# Editing an antibody Fv against a Methanotrichaceae thioredoxin

The starting design was an antibody Fv modelled with both chains resting on thioredoxin from Methanotrichaceae.

Target sequence: MRSQDERAAFPEVVLTEFYTEACGFCREEAMILEELAEVFARKVEFRRIDAQVEGRLAEEQVVFNVPTLILERDGELVERFNGFVAGERLERAIRDALR

Starting design: VH: EVKLEESGGGLVQPGGSMKLSCAASGFKFRAYDIDWVRQSPEKGLEWVAEIGKSSNDGAIHYAESVKGRFTVSRDDSKSSVYLQMNSLRAEDTGIYYCSGIQLYYWGQGTLVTVSA VL: QVVLTQSPGIMSASPGEKVTITCSASSSLENIYWFQQKPGTSPKLWIYSTSMLLSGVPARFRGSGSGTSYSLTISRMEAEDAATYYCQQNEGFPFTFGGGTKLEIK

Backbone model:
Amino acid sequence: MRSQDERAAFPEVVLTEFYTEACGFCREEAMILEELAEVFARKVEFRRIDAQVEGRLAEEQVVFNVPTLILERDGELVERFNGFVAGERLERAIRDALR
Amino acid sequence: EVKLEESGGGLVQPGGSMKLSCAASGFKFRAYDIDWVRQSPEKGLEWVAEIGKSSNDGAIHYAESVKGRFTVSRDDSKSSVYLQMNSLRAEDTGIYYCSGIQLYYWGQGTLVTVSA
Amino acid sequence: QVVLTQSPGIMSASPGEKVTITCSASSSLENIYWFQQKPGTSPKLWIYSTSMLLSGVPARFRGSGSGTSYSLTISRMEAEDAATYYCQQNEGFPFTFGGGTKLEIK
Repeated sequence: MRSQDERAAFPEVVLTEFYTEACGFCREEAMILEELAEVFARKVEFRRIDAQVEGRLAEEQVVFNVPTLILERDGELVERFNGFVAGERLERAIRDALR
Repeated sequence: EVKLEESGGGLVQPGGSMKLSCAASGFKFRAYDIDWVRQSPEKGLEWVAEIGKSSNDGAIHYAESVKGRFTVSRDDSKSSVYLQMNSLRAEDTGIYYCSGIQLYYWGQGTLVTVSA
Repeated sequence: QVVLTQSPGIMSASPGEKVTITCSASSSLENIYWFQQKPGTSPKLWIYSTSMLLSGVPARFRGSGSGTSYSLTISRMEAEDAATYYCQQNEGFPFTFGGGTKLEIK
């Protein structure tokens, strides 16, 4: 079975939010990410990872607080946000990463 | 492999000054906050200061016990953080650690002794 | 600033004994962090977000608690668990550590 990377063009830019279900600011962040996903749907991959369920993955990314957002381009770290981030700030960061 | 290495410690008289360095490698240094933590037998572990990642204007925070006397700075081109310590007191004696990425990575520490 | 008070300051346990170390906060916290330190070494993050063990931490360790009351428990003491344990909060500046608990093997 072919991987997802082989079936579609690999997005250059990925934004990943680490969250937990108990996290109120994570819910506010998720609403912002939904809006941004509509704006950047074909250009940016948006991921949400439950840090309690995926504890090993969170540890590999050194995520010990939520929300934590990790912006990457071509697998390389562009910017990391510890804590809630306003949509305007995220949109600017995403647009800069796309250039 | 992530590595943090402190240097610059030694013996200094009360009222004196000293500058510590922390050299980092193995991660994208400019994207991460860096902390100074010290340790003494009397007080155990004591957080001293944090300098934030450079992409967010490098917000700086200090423990109350060191405000006005210590200055933290960073040089991303050298992947280094510095702690300038002025007006040193006996209670500043301890092992000073550089710690990164939410206190997950630690250097080996450098000893500062403030004694007449 | 949030003051963290650990108890006991020092204790001994025989192999196989259950060990409980407590950390009391002067105000309510969302989470606490635990560090282990052995003589001559740097502290190691041991438990994060109150109850999450880092990889490599033995399953006999458990973190628990909420609000102002937190604990680290070892279900059965082993010689390698002898160390000093510190709790820590990083919810707001200044970050603070507990005074430490030195755990010795009998």

Residues are numbered sequentially along each chain, not by an antibody scheme. The heavy chain's CDR-H1 and CDR-H2 lay along the target strand from Leu77 to Arg80. CDR-H3 and the light chain gathered around the target loop holding Val62, Phe64 and Asn65, while light-chain Leu54 and Ser55 reached a helix at target Glu59. All structures and binding effects here were computed, and none was measured.

## Heavy-chain A31D

The first mutant put aspartate in place of heavy-chain Ala31, which rested against target Leu77. Predicted affinity fell steeply, and the starting design remained the working design. The mutant could not be placed reliably on the target, so a poor match between carboxylate and leucine is only a guess.

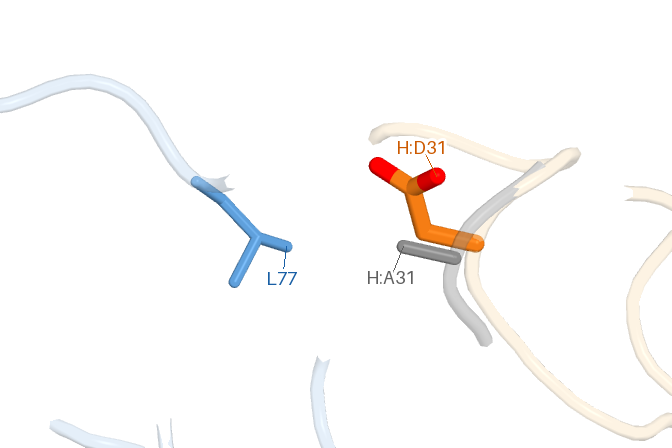
Heavy-chain A31D beside target Leu77, with the old side chain gray, the new one orange and target residues blue. Throughout, dashed lines are the polar contacts of just the one model drawn; only those that persist from model to model count as bonds in the text.

## Heavy-chain K28F

Heavy-chain Lys28, which lay against target Leu77 and hydrogen-bonded to its backbone, became phenylalanine. This mutant was predicted to bind far worse and was dropped. No trustworthy pose emerged, though losing a side chain able to donate a hydrogen bond may have mattered.

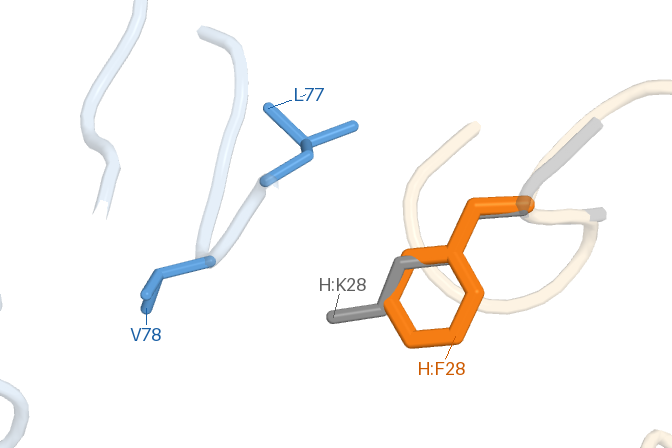
Heavy-chain K28F with target Leu77 and Val78.

## Light-chain S49V

In CDR-L2, valine replaced light-chain Ser49, a hydrogen-bond partner of the target's Phe64 backbone. Predicted affinity rose, and the edit entered the working design.

Val49 packed against target Thr20 and Val66, and its backbone bonded to target Gln52. Heavy-chain Asp33 gained a bond to target Asn82, and heavy-chain Gln102 one to the target's Asn65 backbone, although heavy-chain Ala31 left target Leu77. A small branched hydrophobe probably filled this spot better than a hydroxyl.

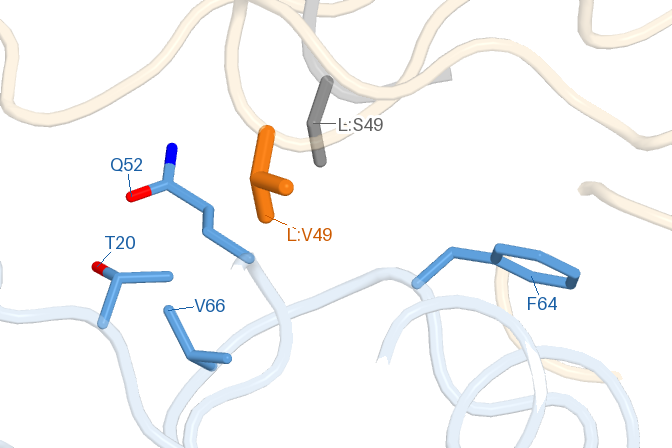
Light-chain S49V among target Thr20, Gln52, Phe64 and Val66.

## Heavy-chain D33H and I101N, light-chain L54I

This mutant combined heavy-chain D33H and I101N with light-chain L54I. On the target, Asp33 had bonded to Asn82, Ile101 had touched Val62, and Leu54 had touched Phe64. Together the edits were expected to reduce affinity greatly, and none was kept.

His33 only grazed target Arg80 and Asn82, Asn101 bonded to target Arg80 and the Val62 backbone, and Ile54 stayed on target Phe64. CDR-H1 gained contacts along the target strand while CDR-H2 lost its bonds to target Glu79 and Arg80. That trade may have been costly, but no single edit can be blamed.

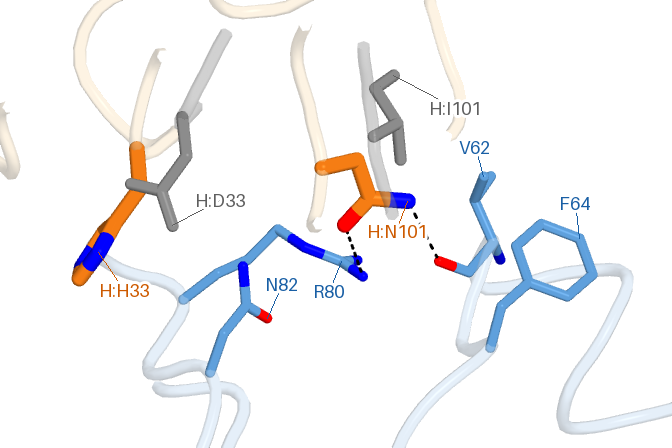
Heavy-chain I101N and D33H with target Val62, Phe64, Arg80 and Asn82.

## Light-chain I32L

Light-chain Ile32, which had no consistent target contact, became leucine. Predicted affinity hardly moved, and isoleucine stayed. Leucine also made no steady contact, which probably explains the indifference, although heavy-chain Lys53 lost its packing against target Arg80.

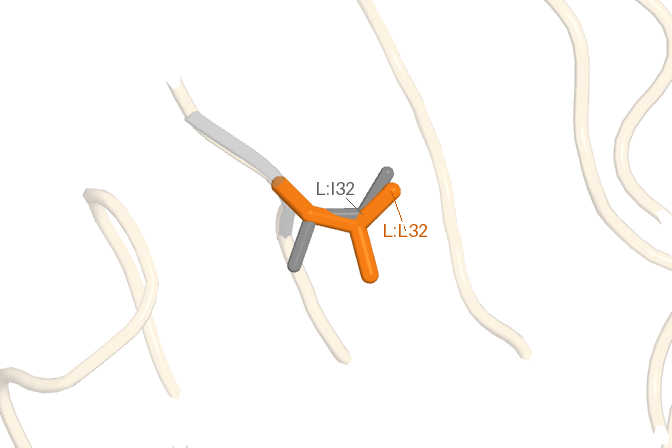
Light-chain I32L, with no target residue near enough to draw.

## Light-chain S51N

Asparagine replaced light-chain Ser51, which only brushed target Gln52. The mutant was predicted to bind better and became the working design. Asn51 hydrogen-bonded to Gln52, and light-chain Tyr33 gained packing against target Phe64. The longer amide likely spanned a gap that serine could not.

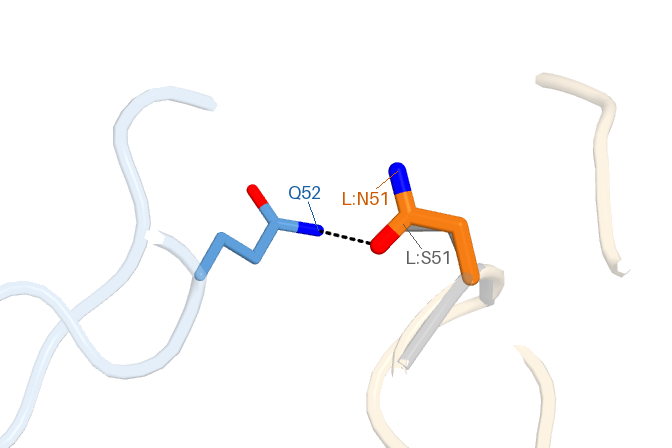
Light-chain S51N beside target Gln52.

## Heavy-chain D33S

Heavy-chain Asp33, hydrogen-bonded to target Asn82, was shortened to serine. Predicted binding was about the same, so aspartate remained. Serine kept the bond, though heavy-chain Gln102 stopped packing against Asn82. The negative charge appeared dispensable.

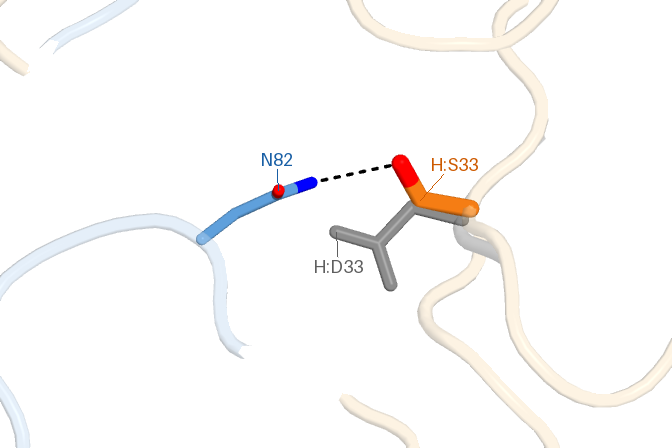
Heavy-chain D33S beside target Asn82.

## Light-chain S55V

Light-chain Ser55 held target Glu59 through both backbone and side-chain hydrogen bonds, and was changed to valine. Predicted affinity fell, and serine was retained.

Valine kept the backbone bond and leaned on Glu59, which also picked up contacts from light-chain Tyr48. However, light-chain Leu54 lost its packing against Glu59, as did light-chain Tyr33 against target Phe64. The carboxylate probably preferred a hydroxyl partner to methyl groups.

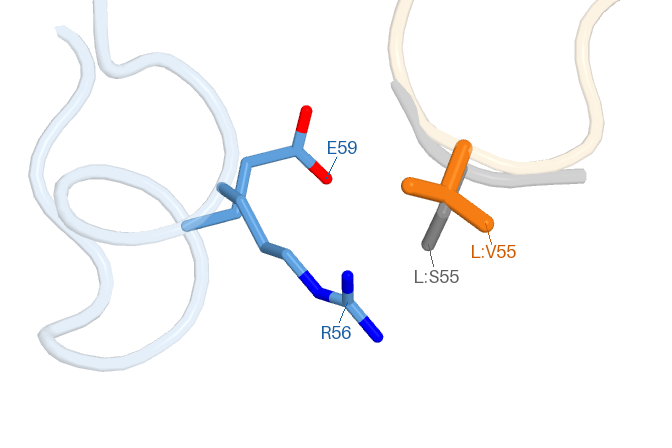
Light-chain S55V with target Arg56 and Glu59.

## Heavy-chain D33N

Here heavy-chain Asp33, still bonded to target Asn82, became asparagine. The edit was expected to reduce affinity and was set aside. Asn33 scarcely reached Asn82, and light-chain Leu54 came off target Glu59. Since neutral serine had been tolerated, an unreplaced hydrogen bond seems a likelier cause than the lost charge.

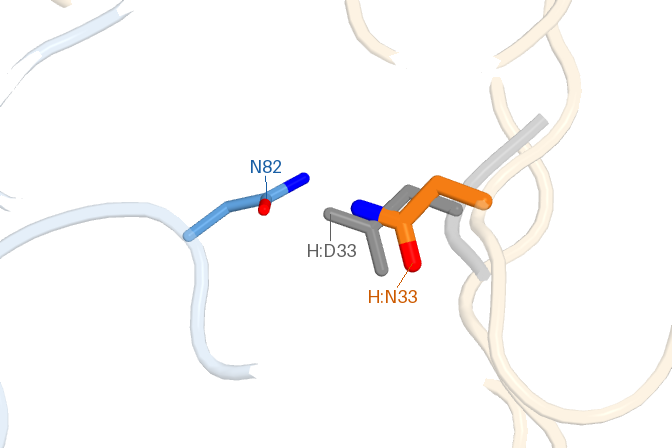
Heavy-chain D33N beside target Asn82.

## Heavy-chain K53R

Arginine replaced heavy-chain Lys53. The lysine had packed against target Glu79 and Arg80, forming a salt bridge with the first and a bond to the backbone of the second, close to the like charge of target Arg89. The mutant was predicted to bind worse, leaving the working design unchanged.

Arg53 kept all of this except the packing against Arg80. Its broader guanidinium group may have fitted poorly near two target arginines.

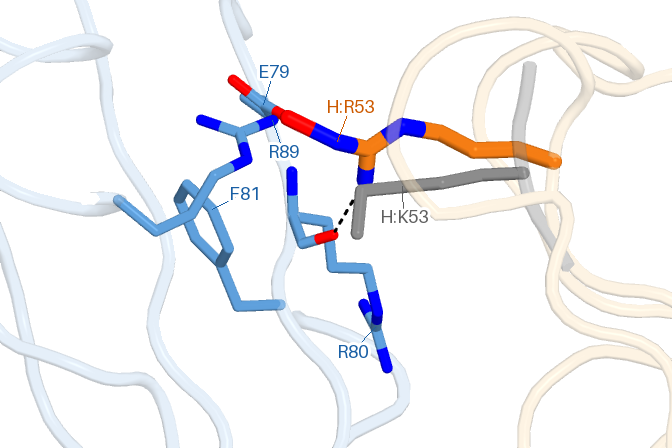
Heavy-chain K53R with target Glu79, Arg80, Phe81 and Arg89.

## Heavy-chain K53N, S55G and I101T

The heavy chain next received K53N, S55G and I101T. Lys53 had bridged to target Glu79 near target Arg89, Ser55 had hydrogen-bonded to the same glutamate, and Ile101 had rested on target Val62. Predicted affinity rose, and all three edits joined the working design.

Asn53 gave up the salt bridge but kept the bond to the target's Arg80 backbone, and Thr101 still touched Val62. The Gly55 backbone bonded to Glu79 and Arg89, heavy-chain Ser54 gained bonds to both, and heavy-chain Asn56 settled against target Phe81. Removing a positive charge near Arg89 and letting the loop approach more closely could both have helped, but the edits' shares cannot be separated.

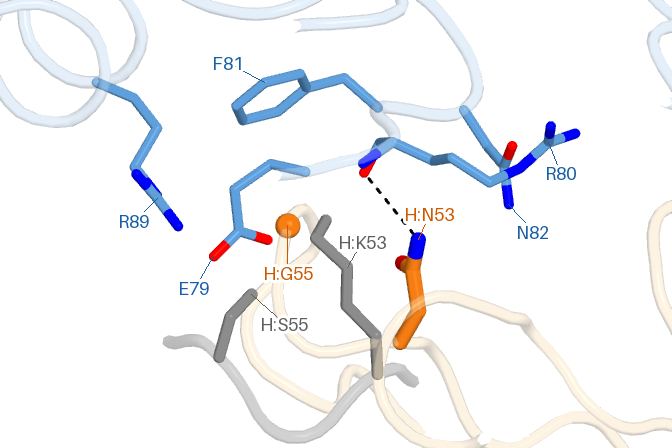
Heavy-chain K53N and S55G with target Glu79, Arg80, Phe81, Asn82 and Arg89.

## Heavy-chain F29L and T101I, light-chain V49S

Heavy-chain F29L came with two reversions, heavy-chain T101I and light-chain V49S. Phe29 had no steady target contact, Thr101 touched target Val62, and Val49 engaged target Thr20 and Gln52. A large fall in predicted affinity followed, and the mutant was discarded.

Leu29 stayed out of steady contact and Ile101 still met Val62, but Ser49 merely skimmed target Phe64. Heavy-chain Lys28 and Asn56 lost contacts on the target strand, though heavy-chain Arg30 gained one. Given the earlier S49V result, losing valine plausibly contributed, but the other edits may have too.

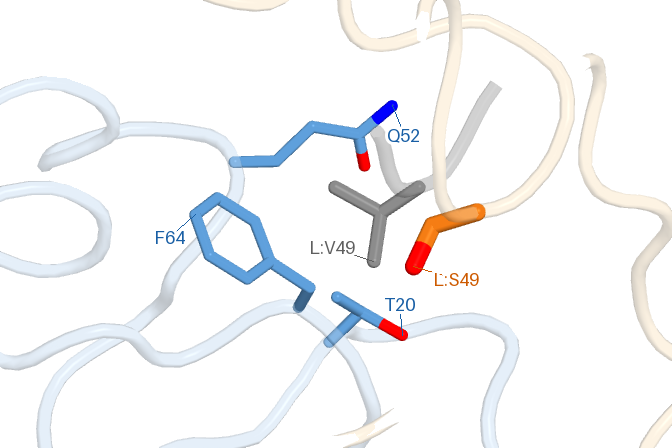
Light-chain V49S with target Thr20, Gln52 and Phe64.

## Heavy-chain G55I

Heavy-chain Gly55, whose backbone bonded to target Glu79 and Arg89, became isoleucine. This mutant was predicted to bind much worse, so glycine stayed.

Ile55 packed against Glu79 but made neither bond. Heavy-chain Ser54 lost its bonds to the same pair, and heavy-chain Asn56 its bond to the target's Asn82 backbone. A bulky, branched residue probably kept the loop from adopting its close-fitting shape.

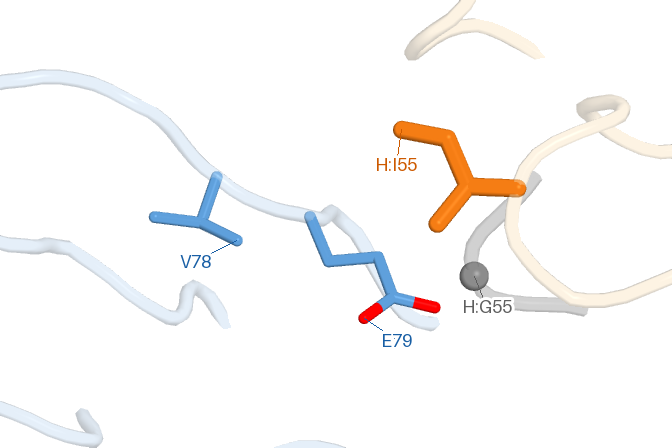
Heavy-chain G55I with target Val78 and Glu79, the old binder laid onto the new pose.

## Heavy-chain D33S alongside Asn53

Serine again replaced heavy-chain Asp33, the partner of target Asn82, now with the edited CDR-H2 nearby. Predicted affinity was essentially unchanged, and aspartate was kept. This time Ser33 hardly reached Asn82, but heavy-chain Asn53 bonded to it instead, perhaps compensating.

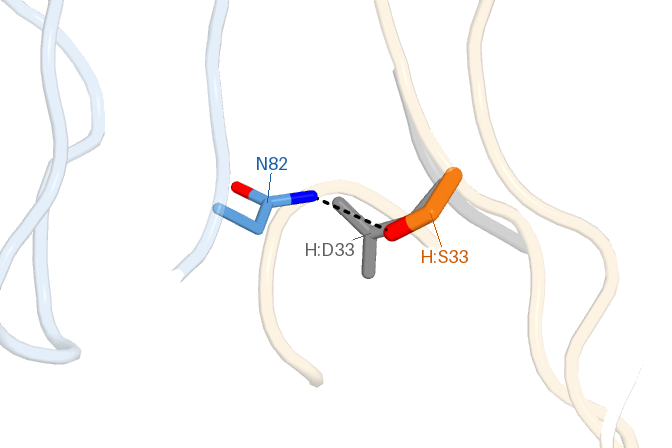
Heavy-chain D33S with target Asn82.

## Heavy-chain Y32K

Heavy-chain Tyr32, which lay against target Arg80, became lysine. The edit was expected to leave affinity about level and was not adopted. Lys32 lost the packing and put a like charge near Arg80, so the contacts do not explain why it was tolerated.

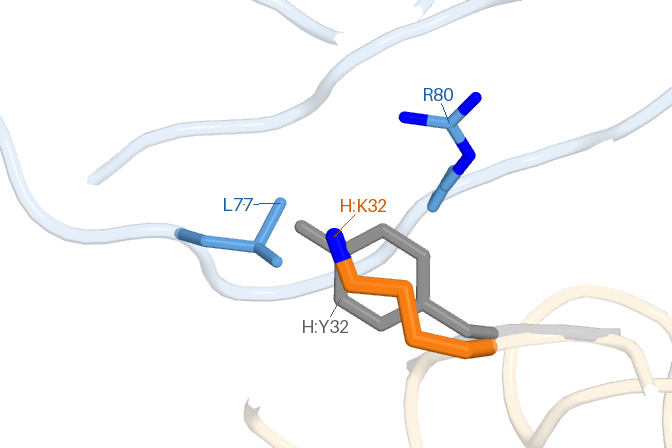
Heavy-chain Y32K with target Leu77 and Arg80.

## The final design

The best design carried light-chain S49V and S51N with heavy-chain K53N, S55G and I101T. It was predicted to bind far better than the start, through a confidently modelled interface.

Final design: VH: EVKLEESGGGLVQPGGSMKLSCAASGFKFRAYDIDWVRQSPEKGLEWVAEIGNSGNDGAIHYAESVKGRFTVSRDDSKSSVYLQMNSLRAEDTGIYYCSGTQLYYWGQGTLVTVSA VL: QVVLTQSPGIMSASPGEKVTITCSASSSLENIYWFQQKPGTSPKLWIYVTNMLLSGVPARFRGSGSGTSYSLTISRMEAEDAATYYCQQNEGFPFTFGGGTKLEIK

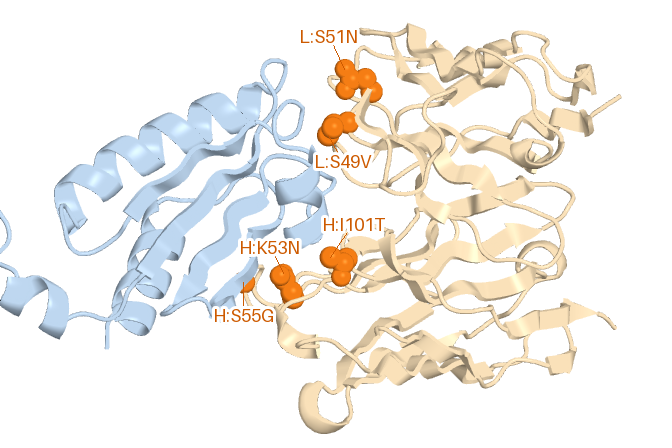
The final complex, with the target pale blue, the binder pale orange and side chains that differ from the start as orange spheres.

## What this target wants from a binder

The predictions favored a hydrophobic cradle for target Phe64, built from heavy-chain Tyr104 and light-chain Tyr33, Leu45, Tyr48 and Leu54, with heavy-chain Gln102 bonding to the target loop's backbone. Most of this support came from modelled contacts rather than edits. Single edits gave firmer guidance on the light chain: a small hydrophobe at 49 against target Thr20, an amide at 51 for target Gln52, and a hydroxyl at 55 for target Glu59.

On the heavy chain, the predictions favored neutral Asn53, Gly55 and Thr101 as a set, with CDR-H2 offering its backbone to target Glu79 and Arg89. Aspartate or serine served at heavy-chain 33, where that residue or a neighbor bonded to target Asn82. Heavy-chain Lys28 and Ala31 were preferred beside target Leu77.

The predictions argued most strongly against phenylalanine at heavy-chain 28, aspartate at 31 and isoleucine at 55. They also disfavored asparagine at heavy-chain 33, arginine at heavy-chain 53 and valine at light-chain 55.